User: A tryptophan sits on a strand of my target, a bacterial MerR family transcriptional regulator, beside a 91-residue minibinder.

Target: MKPLSTIIPDCVVWTTNDALANAMNISLTQLRRDAAVLKALGLIRQLQLEETQQRYKGFDRRDSEIMWLFRQLVRERGRTQAINSIHQTIEEFYHRERDRQESSRAS

Starting binder: QSLSIVDFEIDGISDYEDKKSFSEKARELIREMLKKNKKKSAVEFTTKDGKRIFIISAIKKGNKIHIEIYEFSKKDASPESIEDFKKKLLQ

Backbone model:
């Protein structure tokens, strides 16, 4: 599983739906389908840039990471297995990321 | 709690003048893109207090204009990294 930084710079903390779909190389329809599944699982939030005219839906960095992990699982194992695996994949990915960062600082 | 409505809301642009300026930037970007017949255009927007930094990107696809917005971490983003990303979007 590749980190989100491979498709979106680390300094980016929020994107619109269109931006994330482009970065992941999927259609907006597929992005929305994936988001609906992950929202139903309670893994991501209903987020948008709140301003007048409220036309911009999007994802913060953590939700974008979960979207990217799920998309990679779908590509690797298909949608059914991705749904069954996503909770554990999130746990393992963030555990490895934390360990890697702590080892780097200790050195 | 972790599932509270507050925990699920993104930090929007709360200042009215910043909301107005954001909207004006987006409209100006689209107007200039159409006037110059460009397929891609982008502009940086920073809130009045300097704490929030965005790139607003417009992409013409057929007869529609798609708006892509990226917010950058003030702490982690450098002016150079933001400019490099903007250039990459326009390639």
């Amino acid at each position: 599983m590749k980190p989100l930084s491979t498709i979106i710079p680390d300094c980016v903390v929020w994107t619109t739906n269109d931006a994330l779909a482009n970065a992941m190389n999927i259609s907006l329809t597929q992005l929305r389908r994936d988001a609906a599944v992950l929202k139903a699982l309670g893994l991501i939030r209903q987020l948008q840039l709140e301003e007048t005219q409220q036309r911009y839906k999007g994802f913060d960095r953590r939700d974008s990471e979960i979207m990217w992990l799920f998309r990679q699982l779908v590509r690797e194992r298909g949608r059914t297995q991705a749904i069954n695996s996503i909770h554990q994949t999130i746990e393992e990915f963030y555990h490895r990321e934390r360990d890697r960062q702590e080892s780097s600082r200790a050195s | 709690q972790s599932l509270s409505i507050v925990d699920f809301e993104i930090d929007g642009i709360s200042d009215y003048e910043d909301k107005k300026s954001f909207s004006e930037k987006a409209r100006e970007l689209i107007r200039e893109m159409l006037k110059k017949n460009k397929k891609k255009s982008a502009v940086e927007f920073t809130t009045k207090d300097g704490k929030r930094i965005f790139i607003i990107s417009a992409i013409k696809k057929g007869n529609k204009i798609h708006i892509e917005i990226y917010e950058f971490s003030k702490k982690d983003a450098s002016p150079e990294s933001i400019e490099d990303f903007k250039k990459k979007l326009l390639q």

How do they meet?

Expert: Every structure here is modelled, and each verdict on binding is a prediction from the model's interface score, not a measurement. That tryptophan is target Trp14. The binder's fourth strand runs alongside it, with binder residues 69 to 73 forming backbone hydrogen bonds to the target between Cys11 and Thr16. This starting binder is the working design until another beats it.

User: What happens with F22W, I67L and E71D?

Expert: They are expected to reduce affinity sharply, and no reliable complex emerges. Originally, the binder's helical Phe22 meets target Glu51, its loop residue Ile67 meets target Tyr56, and its strand residue Glu71 pairs with target Val13 and Trp14. Aspartate suits strands poorly, but any of the substitutions could be responsible.

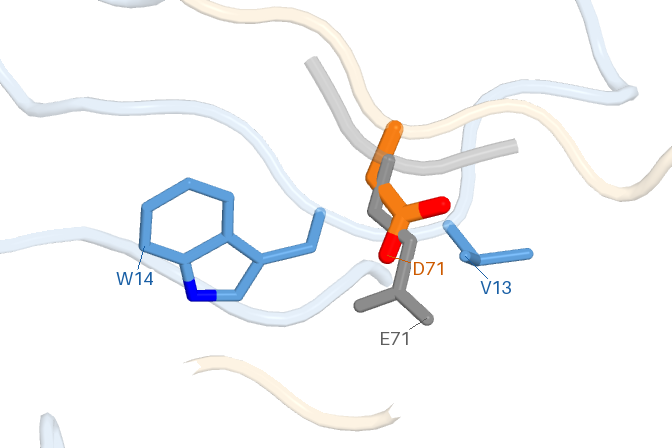
E71D beside target Val13 and Trp14, with the old side chain gray, the new one orange and target residues blue. These views use one predicted model apiece and draw its polar contacts as dashes; the text follows the consensus of the predictions, so the two can differ.

User: What about I10E, F72Q and S73Y?

Expert: This design is far inferior by the score, with no dependable pose. Binder Ile10, in a loop, had rested against target Trp14 and Leu47, and binder Phe72 against target Cys11 and Val12. Making both polar may spoil that packing, though tyrosine also adds bulk where binder Ser73 bonded to target Cys11.

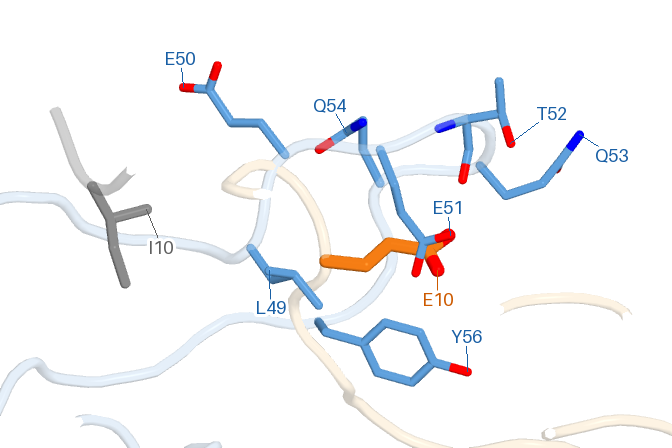
I10E laid onto the earlier pose, near target Glu51, Gln53 and Tyr56.

User: And E71M alone?

Expert: It is expected to reduce affinity. Methionine keeps the backbone bonds and packing with target Val13 and Trp14, but the binder shifts, separating its Ile10 from target Trp14 and breaking its His66 hydrogen bond to target Asp18. A greasier side chain offers no apparent advantage here.

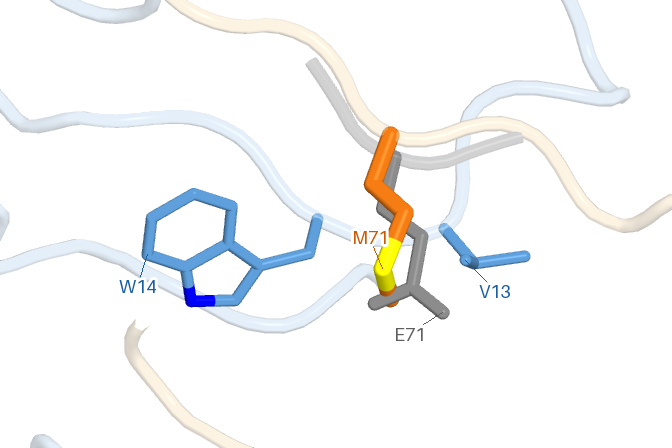
E71M beside target Val13 and Trp14.

User: How does F72Y fare?

Expert: Predicted affinity falls steeply, and the model cannot place the binder with confidence. The only addition is a hydroxyl on the ring that lay against target Cys11 and Val12, suggesting little room there for a polar tip.

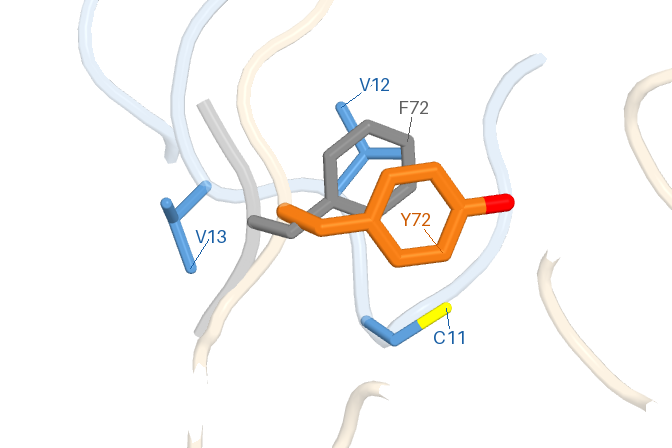
F72Y beside target Cys11, Val12 and Val13.

User: And F72I?

Expert: By the score, it is inferior. Isoleucine still contacts target Cys11 and Val12, but the pose moves. Binder Phe8, Glu9 and Phe85 reach target Tyr56, Arg55 and Val12 respectively, while binder His66 loses its bond to target Asp18. A short, branched side chain may fit less well despite being nonpolar.

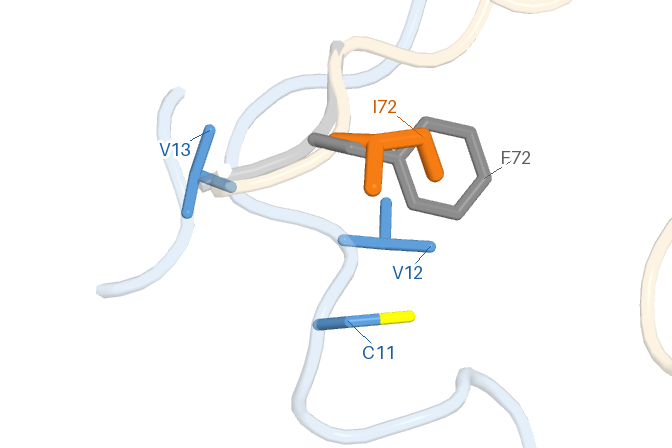
F72I beside target Cys11, Val12 and Val13.

User: What do E9Y, I69M and D76E do?

Expert: Together they are expected to reduce affinity. On the binder strand, Met69 keeps isoleucine's bonds to target Thr16 but loses target Tyr56. In the binder loops, Tyr9 finds no lasting partner and Glu76 only grazes target Cys11, which aspartate had rested against. The pose shifts, again costing the contacts of binder Ile10 with target Trp14 and binder His66 with target Asp18.

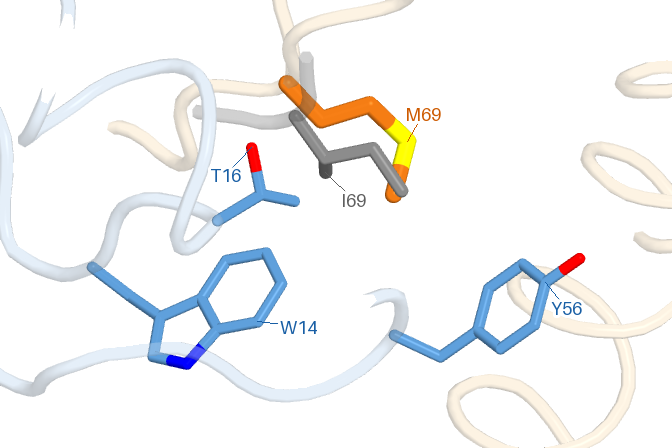
I69M with target Trp14, Thr16 and Tyr56.

User: How about I10K, K19R and H66Y?

Expert: The design is inferior by the score. Binder Lys10 gives up isoleucine's nonpolar contacts, and binder Tyr66, on the third strand, only brushes target Asp18, where histidine made a hydrogen bond. Binder Arg19, in the first helix, loses a marginal contact with target Glu51 and Thr52. These effects cannot be separated.

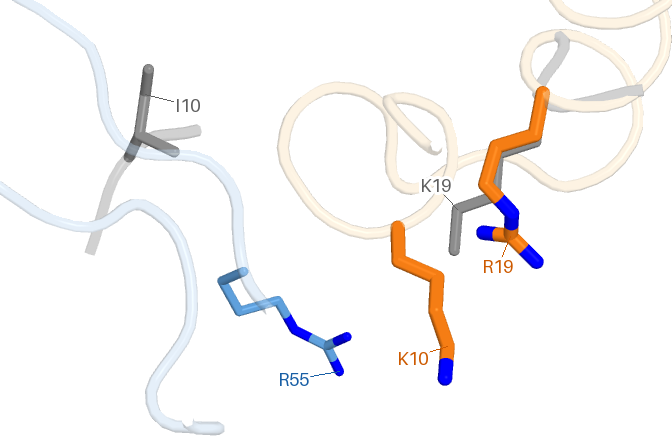
I10K and K19R near target Arg55, with the old binder laid onto the new pose.

User: What does I10L do?

Expert: It is expected to leave affinity about unchanged, so Ile10 stays in the binder. Leucine loses target Leu47 as the pose shifts but still rests against target Trp14, suggesting that either nonpolar shape suits the indole ring.

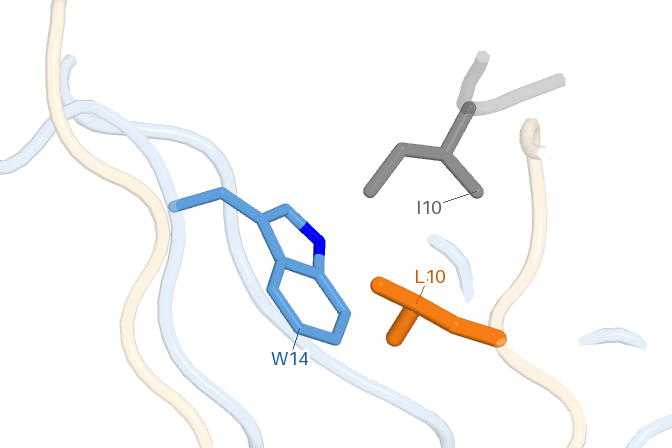
I10L beside target Trp14, with the old binder laid onto the new pose.

User: And D7K, I10V and S73D?

Expert: A large reduction in affinity is expected, with no trustworthy pose. Binder residue 7 turns positive in a loop near target Arg45, valine shortens the side chain facing target Trp14, and aspartate brings charge beside target Cys11. Each could contribute.

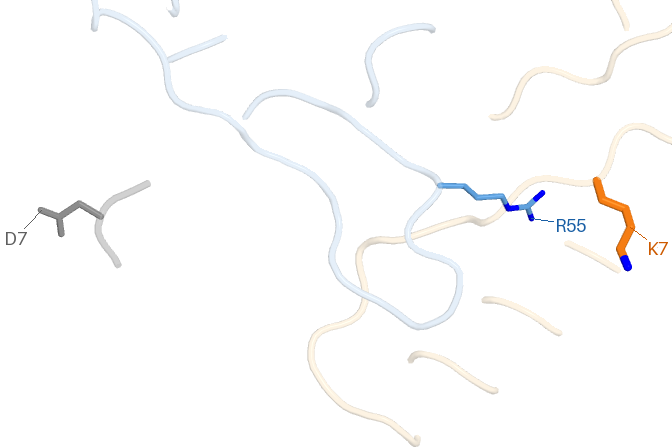
D7K laid onto the earlier pose, near target Arg55.

User: What about E68P?

Expert: It is expected to enhance affinity greatly, and this becomes the working design. Just before the binder's pairing strand, proline lies against target Asp18 and Ala19, as glutamate did. The pose adjusts, and the backbone of binder Ile67 gains a hydrogen bond to target Asp18. Proline plausibly stiffens the loop while removing a negative charge next to that aspartate.

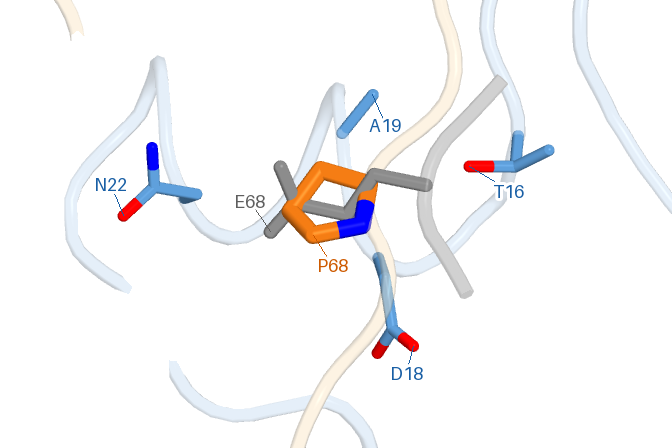
E68P with target Thr16, Asp18, Ala19 and Asn22.

User: With that in place, how does S73D fare?

Expert: It is inferior by the score. Aspartate keeps the backbone bond to target Cys11 and adds contact with target Val13. The contacts don't explain the decline, though a charge against valine may be costly.

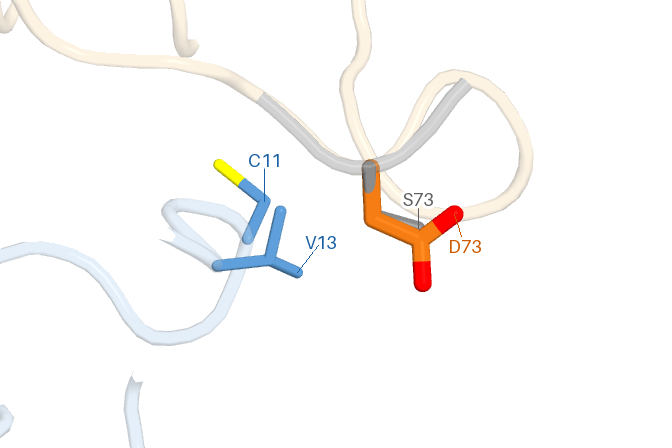
S73D beside target Cys11 and Val13.

User: And H66D, I69Y and A77R?

Expert: These are expected to reduce affinity severely, and no convincing complex forms. Aspartate replaces binder His66, which bonded to target Asp18, inviting repulsion. Tyrosine may crowd target Thr16, and arginine may crowd target Cys11, where the small binder loop residue Ala77 sat.

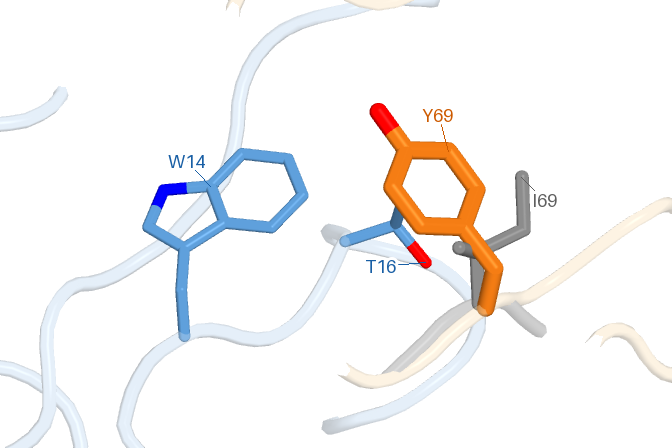
I69Y beside target Trp14 and Thr16.

User: What comes of F8M, I69V and S73G?

Expert: The score rates the design inferior. Binder Met8 gains a loop contact with target Tyr56, while binder Val69 and Gly73 retain their backbone bonds to target Thr16 and Cys11. No lost contact accounts for the result, although glycine could loosen the strand's end.

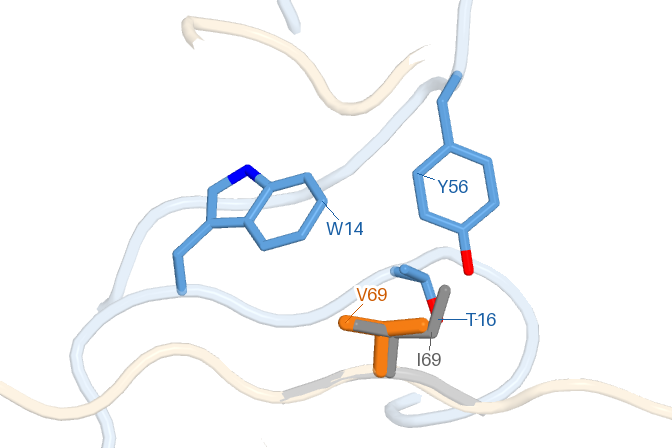
I69V with target Trp14, Thr16 and Tyr56.

User: How about D11P, R52Y and F72M?

Expert: This combination is expected to enhance affinity and becomes the working design. In the binder's early loop, Pro11 rests against target Trp14, whereas aspartate met target Leu49. Binder Met72 keeps target Cys11 and Val12, and binder residue 52 remains without a lasting target contact. Binder Ser73 and Phe85 gain packing with target Cys11 and Val12 respectively, though the hydrogen bonds from binder His66 and Ile67 to target Asp18 disappear. Better nonpolar fit may outweigh that loss, but no single substitution can take credit.

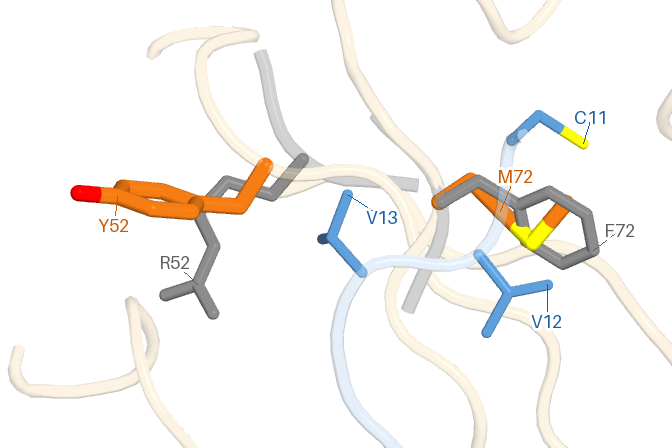
F72M and R52Y, shown with target Cys11, Val12 and Val13.

User: What of I69V, E71R and D76R?

Expert: The design is about level by the score and is not kept. Binder Val69 adds contact with target Trp14, and binder Arg76 settles against target Cys11, which aspartate only grazed. Binder Arg71 preserves the pairing with target Val13 and Trp14, so a negative charge seems dispensable there.

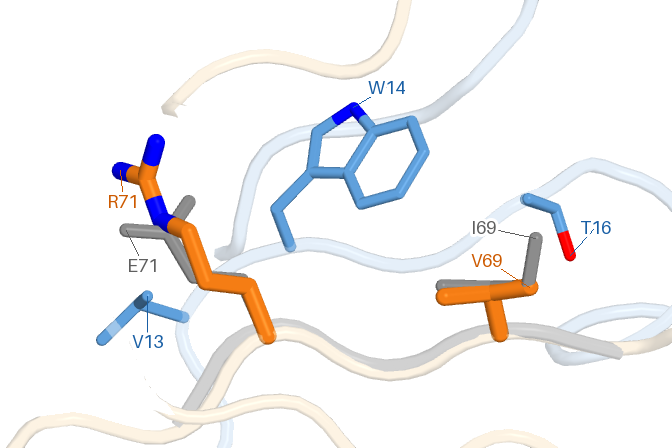
E71R and I69V with target Val13, Trp14 and Thr16.

User: And I10V, E71R and S73D?

Expert: Expected affinity drops sharply. Binder Val10 still meets target Trp14, but binder Arg71 loses its packing with target Val13. Binder Asp73 touches that valine and gives up serine's backbone bond to target Cys11, while binder Phe85 leaves target Val12. The end of the strand pairing appears to fray.

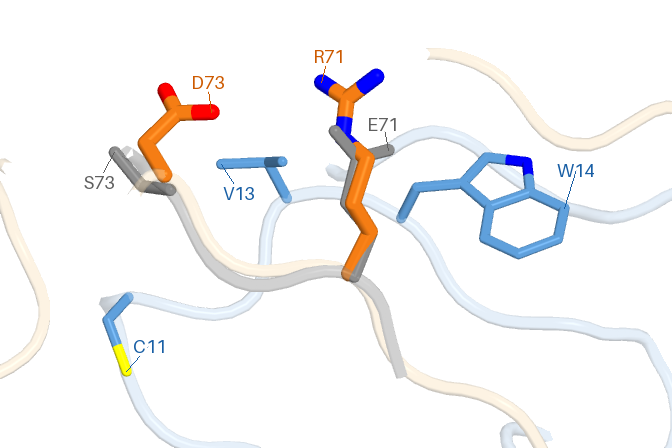
E71R and S73D with target Cys11, Val13 and Trp14.

User: What happens with I67V, M72F and S81M?

Expert: Little change in affinity is expected, and the working design stands. Binder Val67 regains the backbone bond to target Asp18, and binder Met81, in the second helix, reaches target Cys11 more fully than serine. Binder Phe72 covers target Cys11 and Val12 as methionine did, but binder Phe85 loses that valine. Gains and losses may cancel.

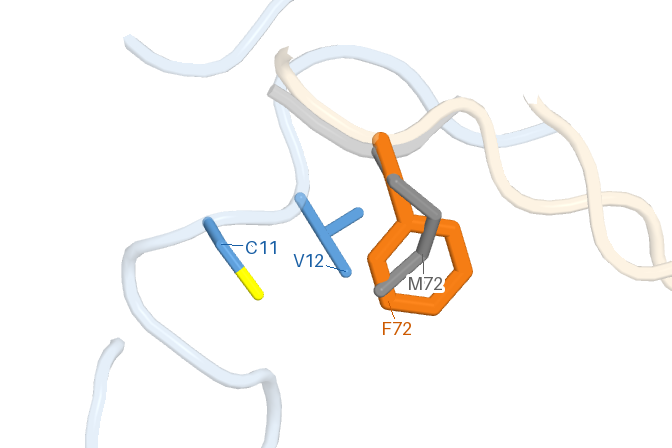
M72F beside target Cys11 and Val12.

User: How do S4Y, D7K and S73M fare?

Expert: They give an inferior design by the score. Binder residue 4 stays clear of the target, and binder Lys7 loses aspartate's backbone hydrogen bond to target Arg55, perhaps through repulsion, although binder Glu9 now meets that arginine. Binder Met73 loses the bond to target Cys11, and binder Phe85 parts from target Val12.

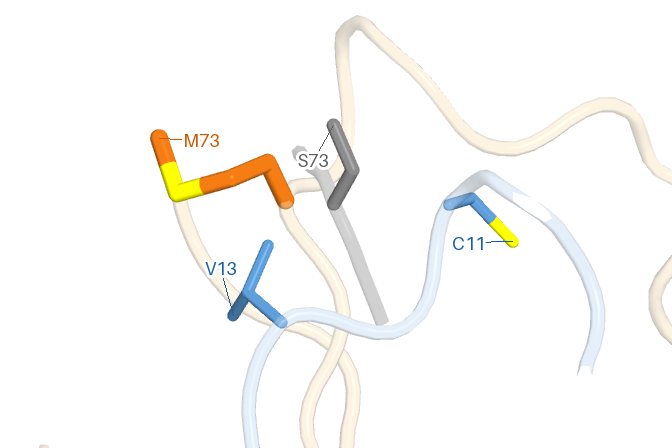
S73M beside target Cys11 and Val13.

User: And E9F, K61L and I69L?

Expert: They are expected to reduce affinity. Binder Phe9 touches target Gln53 and Gln54 but cannot make glutamate's hydrogen bond to Gln53. On the binder's second strand, Leu61 loses lysine's bond to target Asn22. Binder Leu69 keeps target Thr16 and adds Trp14, so the missing polar bonds are the likelier cause.

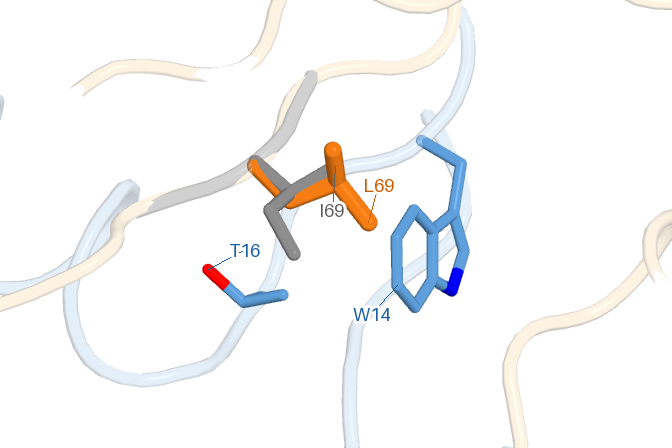
I69L beside target Trp14 and Thr16.

User: Which design is best overall?

Expert: The one carrying D11P, R52Y, E68P and F72M, which is far superior to the start by the score and has a confidently modelled interface.

Final binder: QSLSIVDFEIPGISDYEDKKSFSEKARELIREMLKKNKKKSAVEFTTKDGKYIFIISAIKKGNKIHIPIYEMSKKDASPESIEDFKKKLLQ

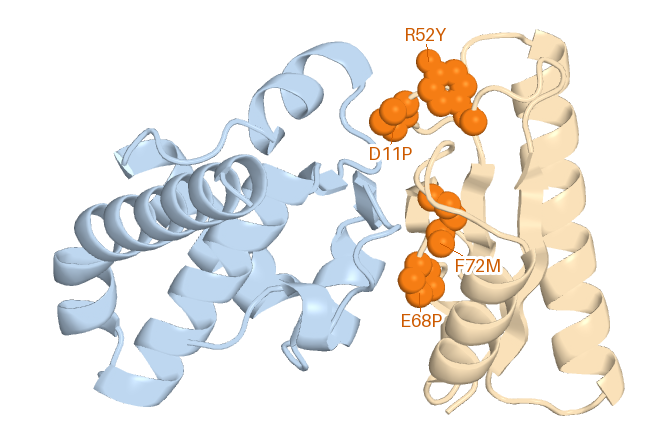
The final complex, with the target pale blue, the binder pale orange and side chains that differ from the start as orange spheres.

User: What does this target want from a binder?

Expert: The predictions favor a strand at binder positions 69 to 73, paired with the target from Cys11 to Thr16. Proline at 68, beside target Asp18 and Ala19, is the clearest single gain. Along the strand they favor isoleucine or perhaps valine at 69, glutamate or possibly arginine at 71, methionine or phenylalanine at 72, and serine at 73. Binder Tyr70 contacts target Val12, Thr15 and Ala19, but is never varied.

Around target Trp14, they favor isoleucine or leucine at binder position 10, with Pro11 alongside. Binder Phe85 covers target Pro9 and Val12, while binder Asp7, Glu9 and Lys61 supply hydrogen bonds to target Arg55, Gln53 and Asn22.

They disfavor methionine at binder position 71, tyrosine or isoleucine at 72, and aspartate at 73. On weaker evidence from combined substitutions, they also argue against charge at 10, bulk at 73, and trading those outer hydrogen bonds for nonpolar side chains.